Q: A tryptophan sits in a loop at the binding site on gp17, a tail completion protein from Alphaproteobacteria.

The target sequence is: MNSEQGAAGALVSALVTVLREVAGLSQVSDGIPLQAGDAAAVIEAGPETDWGFKGGEGAEVRVAILVTCGGETPARARLLVERTRAAVATIGPDLAGWTLVGLTMLRSRVVREAGPKWIAVVEYRARMMRATVLG

The starting 90-residue minibinder is: SKEIDKAADELFEVILKDIEKKLGKLSKKAKKKVKELKKQAKENLKKLKKSKDEKERGSIIFHLIRIFLELLRAIGVNPNKYRKYFEAVT

A model of the two together, with the target as the first chain:
């Protein structure tokens, strides 16, 4: 498997890096962790499809960021989502062999889980081009 | 199709404005690079407007994106400044 050269792998690595700097997030993981902490972000790469054109390599990657935290209201989750989106906006353009050309938020919602737990799901569509002569 | 053509023109226009602001600080070599890339951008924008084949249009768009990225890097502007413009072209 060639995850280091894949668009999804490059995107997830960049997201992990920037999200670990988000104030208020105590844990950031690629995929569901073995032990979930409070105020955690989980990055799940979704479908990757060919966005390439003749003469170039391109990929479209869907990714979800799941933010969980405790609280009596969704206020904390909303704050963490705002910080997450701000951090995500800073990634790129160079992502380990790929260039991030587009990064569009598709949807964002916060829902209550059981008890005093909140889950926010923030979904993005990324469009990426393999870096060639620019690198 | 017409929306993408317009978006590409608008992205080029905002890049051109940044070029004007930065031009005096560029080396002679960088100025030559910018001039050549501007020429290539203009040529490919014209080709895009004449093209009717979706795969050909996609290749032209892909090439334009690389030219625009190279222009921004040549003048020291982070392409993330124009992310919404790039998104409109893709």

How do they meet?

A: Every structure and binding outcome here is computed rather than measured. Binder helix 3 lies against that tryptophan, target Trp51, along with target Phe53 and Met129. Helix 4 contacts the target between Ala89 and Leu103.

Q: What are Arg66 to Phe and Pro79 to Ile predicted to do to target engagement?

A: Probably weaken it greatly. Arg66 packs against target Met129 and hydrogen-bonds to target Arg130 and Thr132, while Pro79 meets target Pro93. The variant cannot be placed reliably, and neither replacement can be singled out.

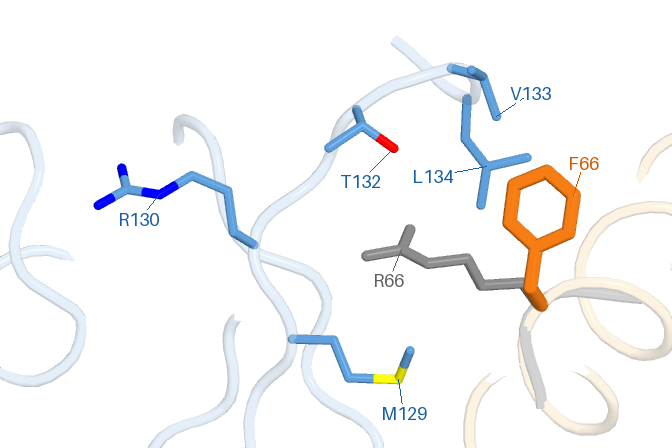
Arg66 to Phe on the earlier pose, with the old side chain gray, the new one orange, and target residues, including Met129 and Thr132, blue. Here and below, any dashes link polar atoms that lie close in one sampled model; the text counts only contacts that most of the models share.

Q: Is modelled binding preserved, improved or reduced after Gly58 to Ile and Arg83 to Ser?

A: Sharply reduced, in the prediction, with no dependable pose. Binder Gly58 only grazes target Phe53, but Arg83 hydrogen-bonds to the target backbone at Ala89 and Ile91, which serine may be too short to reach.

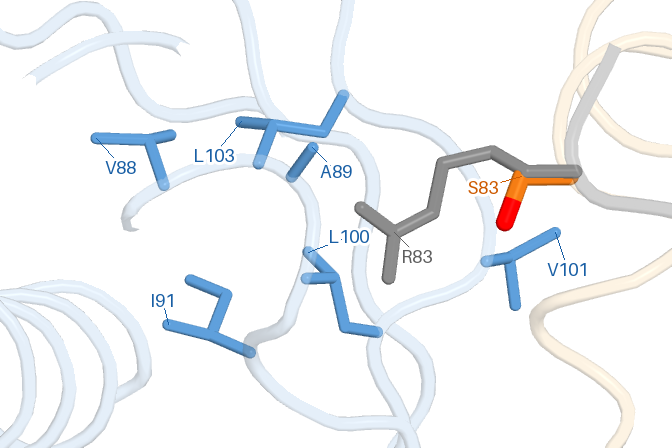
Arg83 to Ser on the earlier pose, near target Ala89 and Ile91.

Q: Is the variant with Glu70 to Thr and Glu87 to Leu predicted to bind more weakly or more strongly than the running best?

A: More weakly, most likely. The binder sits differently: position 70 leaves target Leu134, and position 87 trades a hydrogen bond to target Leu103's backbone for packing against target Arg127.

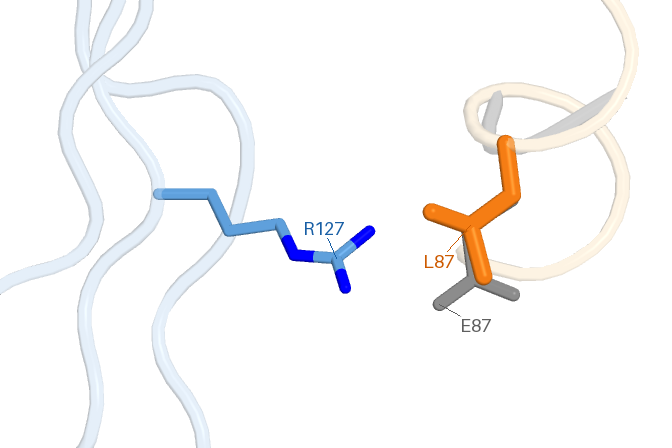
Glu87 to Leu near target Arg127, with the old binder laid onto the new pose.

Q: How does predicted affinity change with Asn80 to Leu and Thr90 to Lys?

A: It falls steeply, and the placement becomes uncertain. Asn80 hydrogen-bonds to target Ile91's backbone, which a leucine side chain cannot do, though disturbing Thr90 beside target Trp51 and Arg127 could also matter.

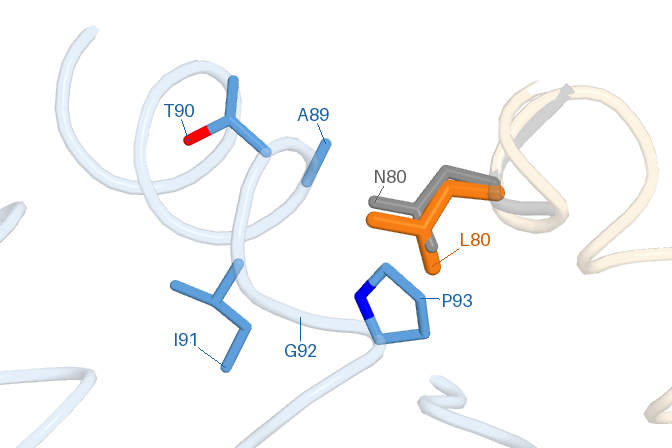
Asn80 to Leu on the earlier pose, near target Ile91 and Pro93.

Q: Suppose Arg66 to Ile comes alone. Is binding predicted to drop?

A: Yes, a large drop is predicted, with no trustworthy pose. A branched hydrocarbon seems a poor substitute where arginine donates hydrogen bonds to target Arg130 and Thr132.

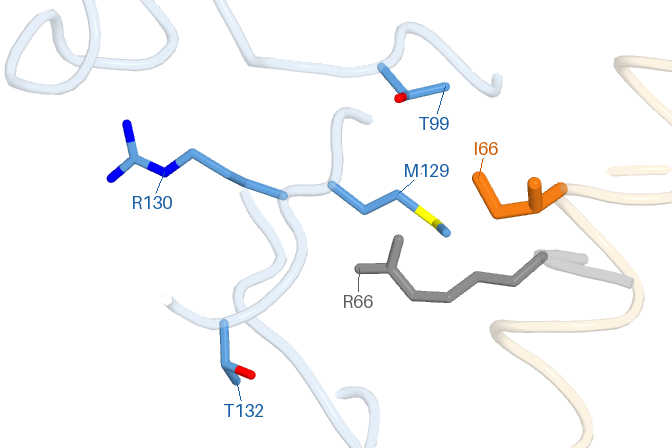
Arg66 to Ile near target Met129, Arg130 and Thr132.

Q: What follows for predicted engagement from Gly58 to Phe and Arg83 to Met?

A: Probably weaker engagement. Methionine keeps much of arginine's length but cannot donate its hydrogen bonds to the target backbone. That explanation is tentative, since no clear pose emerges and position 58 also changes.

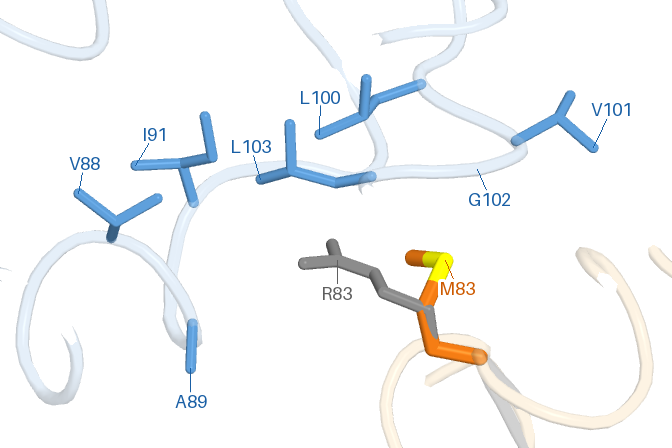
Arg83 to Met on the earlier pose, near target Ala89, Ile91 and Leu103.

Q: Is Thr90 to Gln expected to preserve, improve or reduce binding?

A: It improves predicted binding, and this variant becomes the running best. Gln90 still lies against target Trp51, packs against target Arg127 instead of bonding to it, and hydrogen-bonds to target Val101's backbone. The longer reach plausibly outweighs lost packing, including binder Phe86's against that valine.

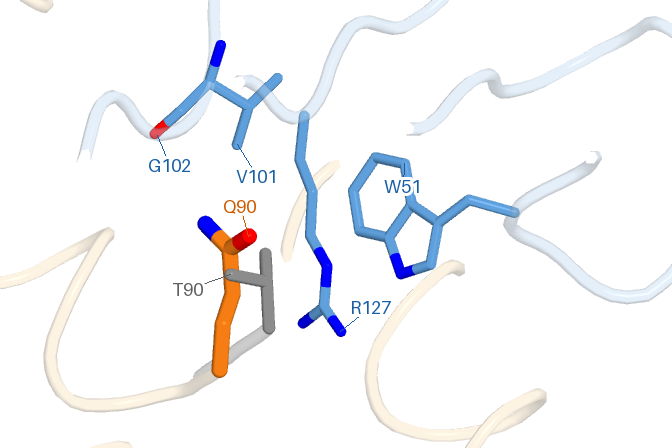
Thr90 to Gln near target Trp51, Val101 and Arg127.

Q: Would Arg66 to Gln with Leu69 to Val be predicted weaker or stronger than the running best?

A: Stronger, most likely, and both carry forward. Gln66 stays against target Met129, while position 69 leaves target Leu134 and brushes target Thr99 and Val101. Binder Arg73 gains a salt bridge to target Asp94 and a hydrogen bond to target Thr99, perhaps because the smaller pair lets the helix settle.

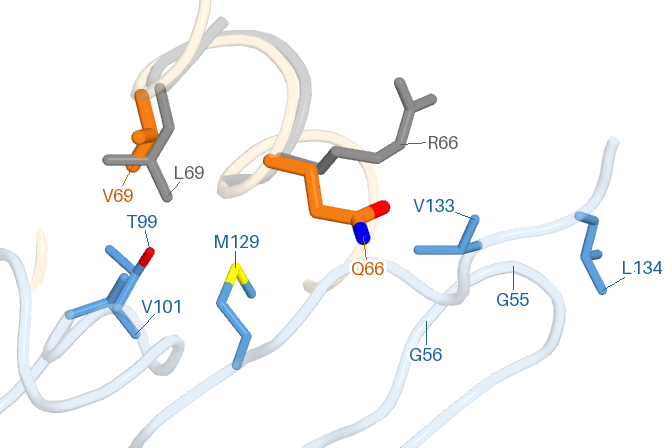
Arg66 to Gln and Leu69 to Val near target Thr99, Met129 and Leu134.

Q: What happens to predicted affinity with Ile61 to Val?

A: It holds roughly steady. Neither side chain keeps a contact with the target. Binder Glu87 picks up packing against target Leu103, but the running best retains isoleucine.

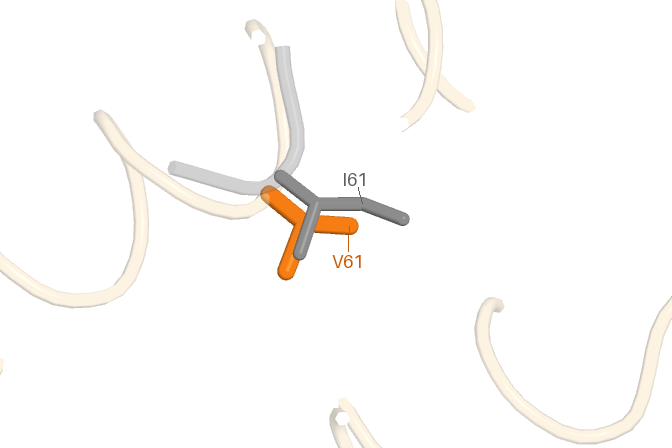
Ile61 to Val, with no target residue close enough to draw.

Q: Assume Gln66 to Asn and Glu87 to Val. Is binding expected to drop?

A: Yes, it is predicted to drop a long way. Asn66 still meets target Met129, but Val87 loses the hydrogen bond to target Leu103 and only skims target Ala89. The binder shifts, drawing its Phe62 away from target Gly52 and Gly56.

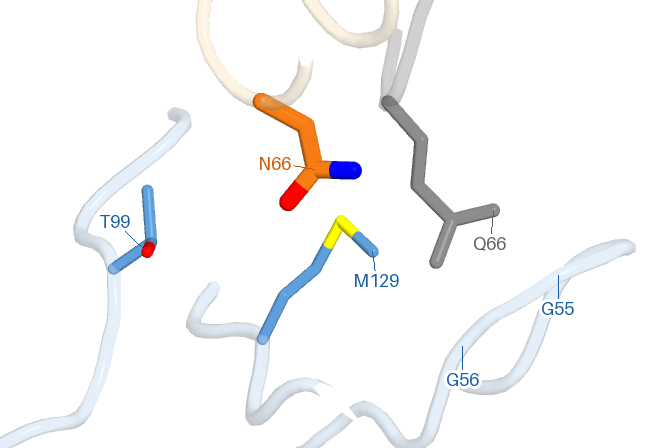
Gln66 to Asn near target Gly55, Gly56 and Met129.

Q: What is the predicted consequence of Phe62 to Leu for engagement?

A: Probably far weaker engagement, with no reliable placement. The ring nestles among target Trp51, Phe53, Met129 and nearby glycines. Glycines leave the backbone exposed, which likely suits a flat ring better than branched leucine.

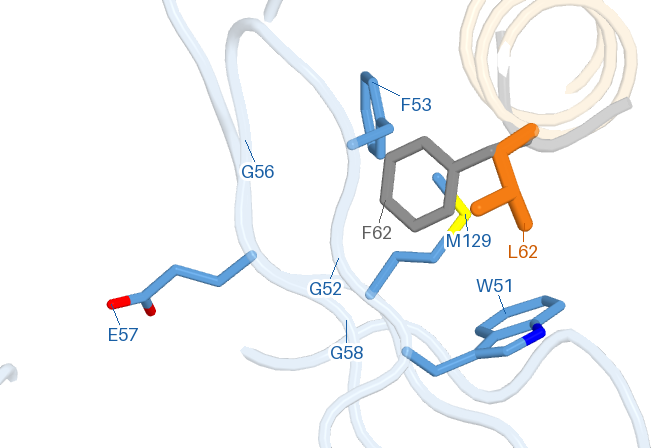
Phe62 to Leu near target Trp51, Phe53 and Met129.

Q: And is computed binding preserved, improved or reduced with Phe62 to Ala?

A: Greatly reduced, as modelled. Alanine still touches target Trp51, Gly52 and Phe53, but no longer reaches target Gly56 through Gly58 or Met129. Both single replacements suggest that this hollow needs the ring to fill it.

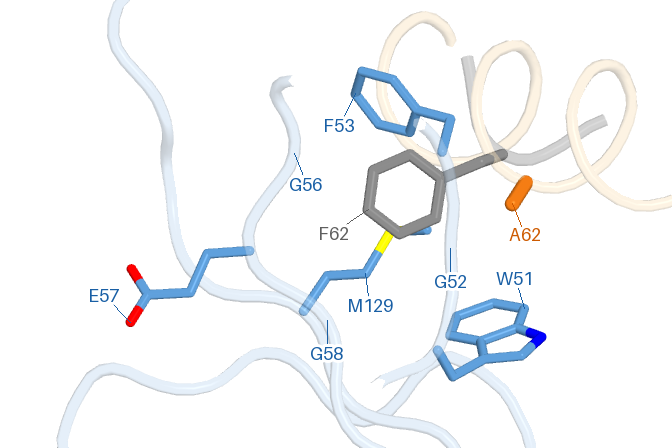
Phe62 to Ala near target Trp51, Phe53 and Met129.

Q: Would Gly58 to Glu with Pro79 to Leu make predicted binding weaker or stronger?

A: Stronger, most likely, and both join the running best. Glu58 rests against target Phe53, which glycine hardly reaches, and Leu79 keeps target Pro93 while adding target Thr99. Either added contact could account for the gain.

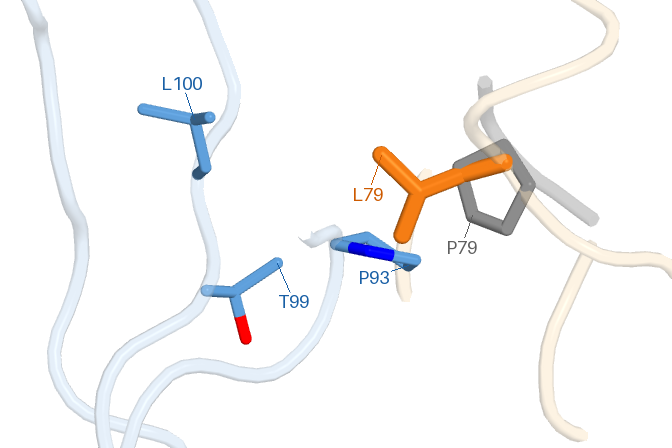
Pro79 to Leu near target Pro93, Thr99 and Leu100.

Q: How does predicted affinity respond to Leu37 to Asn and Asn80 to Trp?

A: It falls. Trp80 keeps the bond to target Ile91 and adds packing against target Leu100 and Val101, but the bond to target Gly92 goes, as does binder Arg83's to target Ile91. Asn37 loses a glancing contact with target Leu134, which binder Gln66 and Glu70 also release.

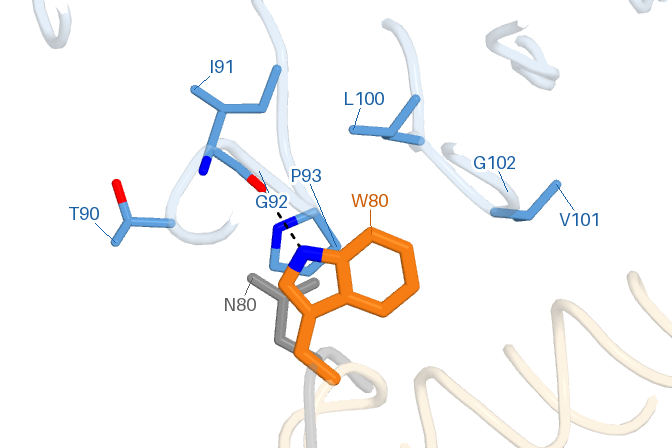
Asn80 to Trp near target Ile91, Pro93 and Val101.

Q: With Ser59 to Asn and Arg73 to Glu, is binding expected to drop?

A: Yes, a drop is expected. Position 59 stays against target Phe53, but Glu73 loses the salt bridge to target Asp94 and the hydrogen bond to target Thr99. Placing a negative charge near that aspartate is the likelier cause.

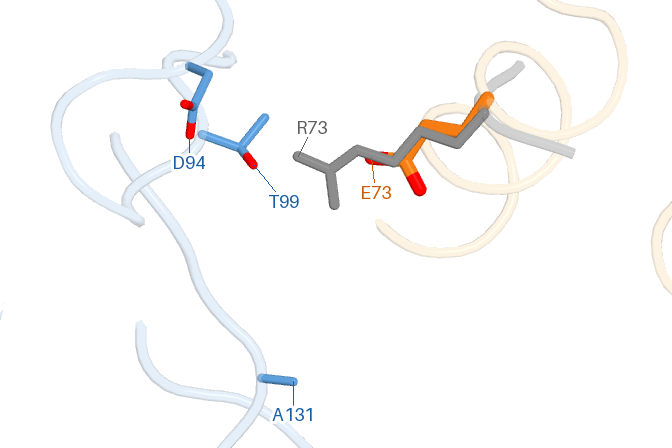
Arg73 to Glu near target Asp94 and Thr99.

Q: What do Ile65 to Val and Gln90 to Asn mean for modelled engagement?

A: Probably weaker engagement. The shorter Val65 keeps target Val101 and Met129 but loses target Trp51. Asn90 keeps its bond to target Val101, touches that tryptophan and adds bonds from its backbone to target Arg125 and Arg127, so the contacts alone don't settle the cause.

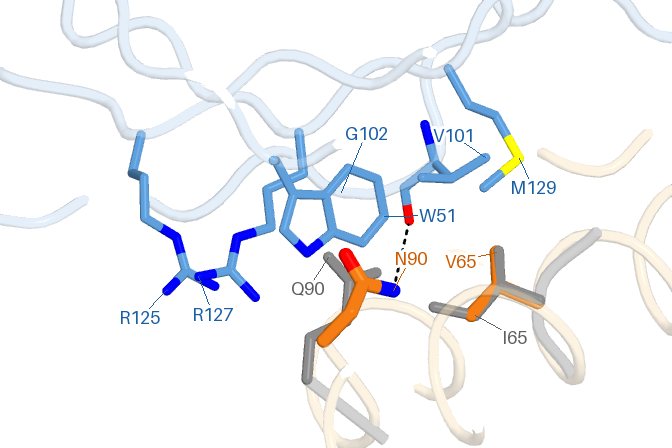
Gln90 to Asn and Ile65 to Val near target Trp51, Val101 and Arg127.

Q: Do Ser59 to Tyr and Glu87 to Tyr leave computed binding preserved, improved or reduced?

A: Heavily reduced, by prediction. Tyr59 still meets target Phe53, while Tyr87 lies against target Gly102 and Leu103 without glutamate's hydrogen bond. Binder Phe62 loses target Phe53 and Gly56, and binder His63 its bond to target Lys54, suggesting that the added bulk disturbs the fit.

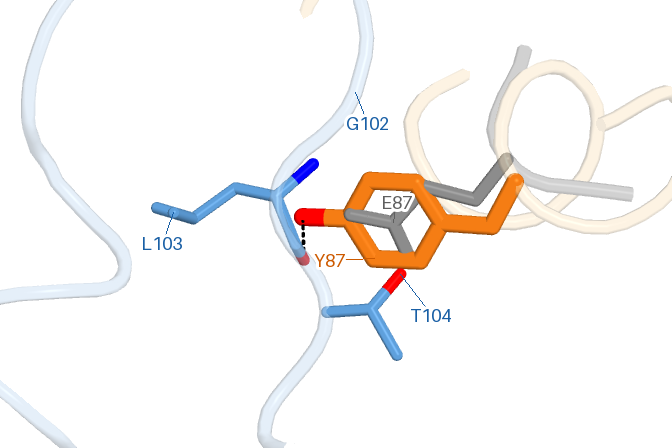
Glu87 to Tyr near target Gly102, Leu103 and Thr104.

Q: Is Gln66 to Val with Phe86 to Met expected to be weaker or stronger than the running best?

A: Weaker, most likely. Val66 keeps nonpolar contact with target Met129 and Leu134 but cannot bond to target Gly55's backbone, and binder Glu58, Phe62 and His63 lose contacts along that loop. Position 86 only brushes target Val101 either way.

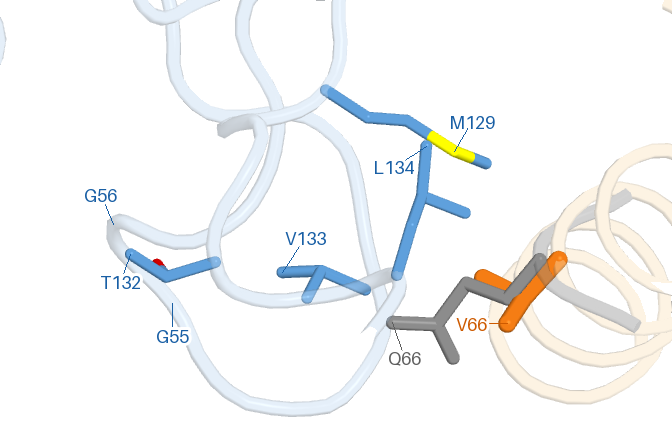
Gln66 to Val near target Gly55, Met129 and Leu134.

Q: Which design is best overall?

A: The one combining Gly58 to Glu, Arg66 to Gln, Leu69 to Val, Pro79 to Leu and Thr90 to Gln. It is predicted to bind far better than the start, with a confidently modelled interface.

Its sequence is: SKEIDKAADELFEVILKDIEKKLGKLSKKAKKKVKELKKQAKENLKKLKKSKDEKERESIIFHLIQIFVELLRAIGVNLNKYRKYFEAVQ

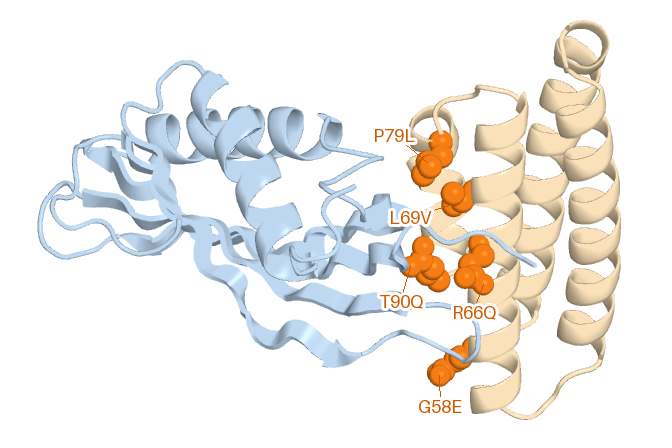
The final complex, with the target pale blue, the binder pale orange and side chains that differ from the start as orange spheres.

Q: What does this target want from a binder?

A: The predictions favor a nonpolar center, with binder Phe62 among target Trp51, Phe53 and Met129, and binder Ile65 alongside. Around it they favor polar side chains that reach exposed target backbone: binder Gln66, Asn80, Arg83, Glu87 and Gln90. Binder Arg73 supplies a positive charge for target Asp94, while binder Glu58 and Leu79 extend the packing, accompanied by the smaller Val69.

They disfavor shrinking Phe62, putting hydrophobic residues at 66, 80, 83 or 87, and reversing the charge at 73. Support is firmest at 62, 66 and 90, where single replacements isolate an effect; the other preferences are inferred from pairs.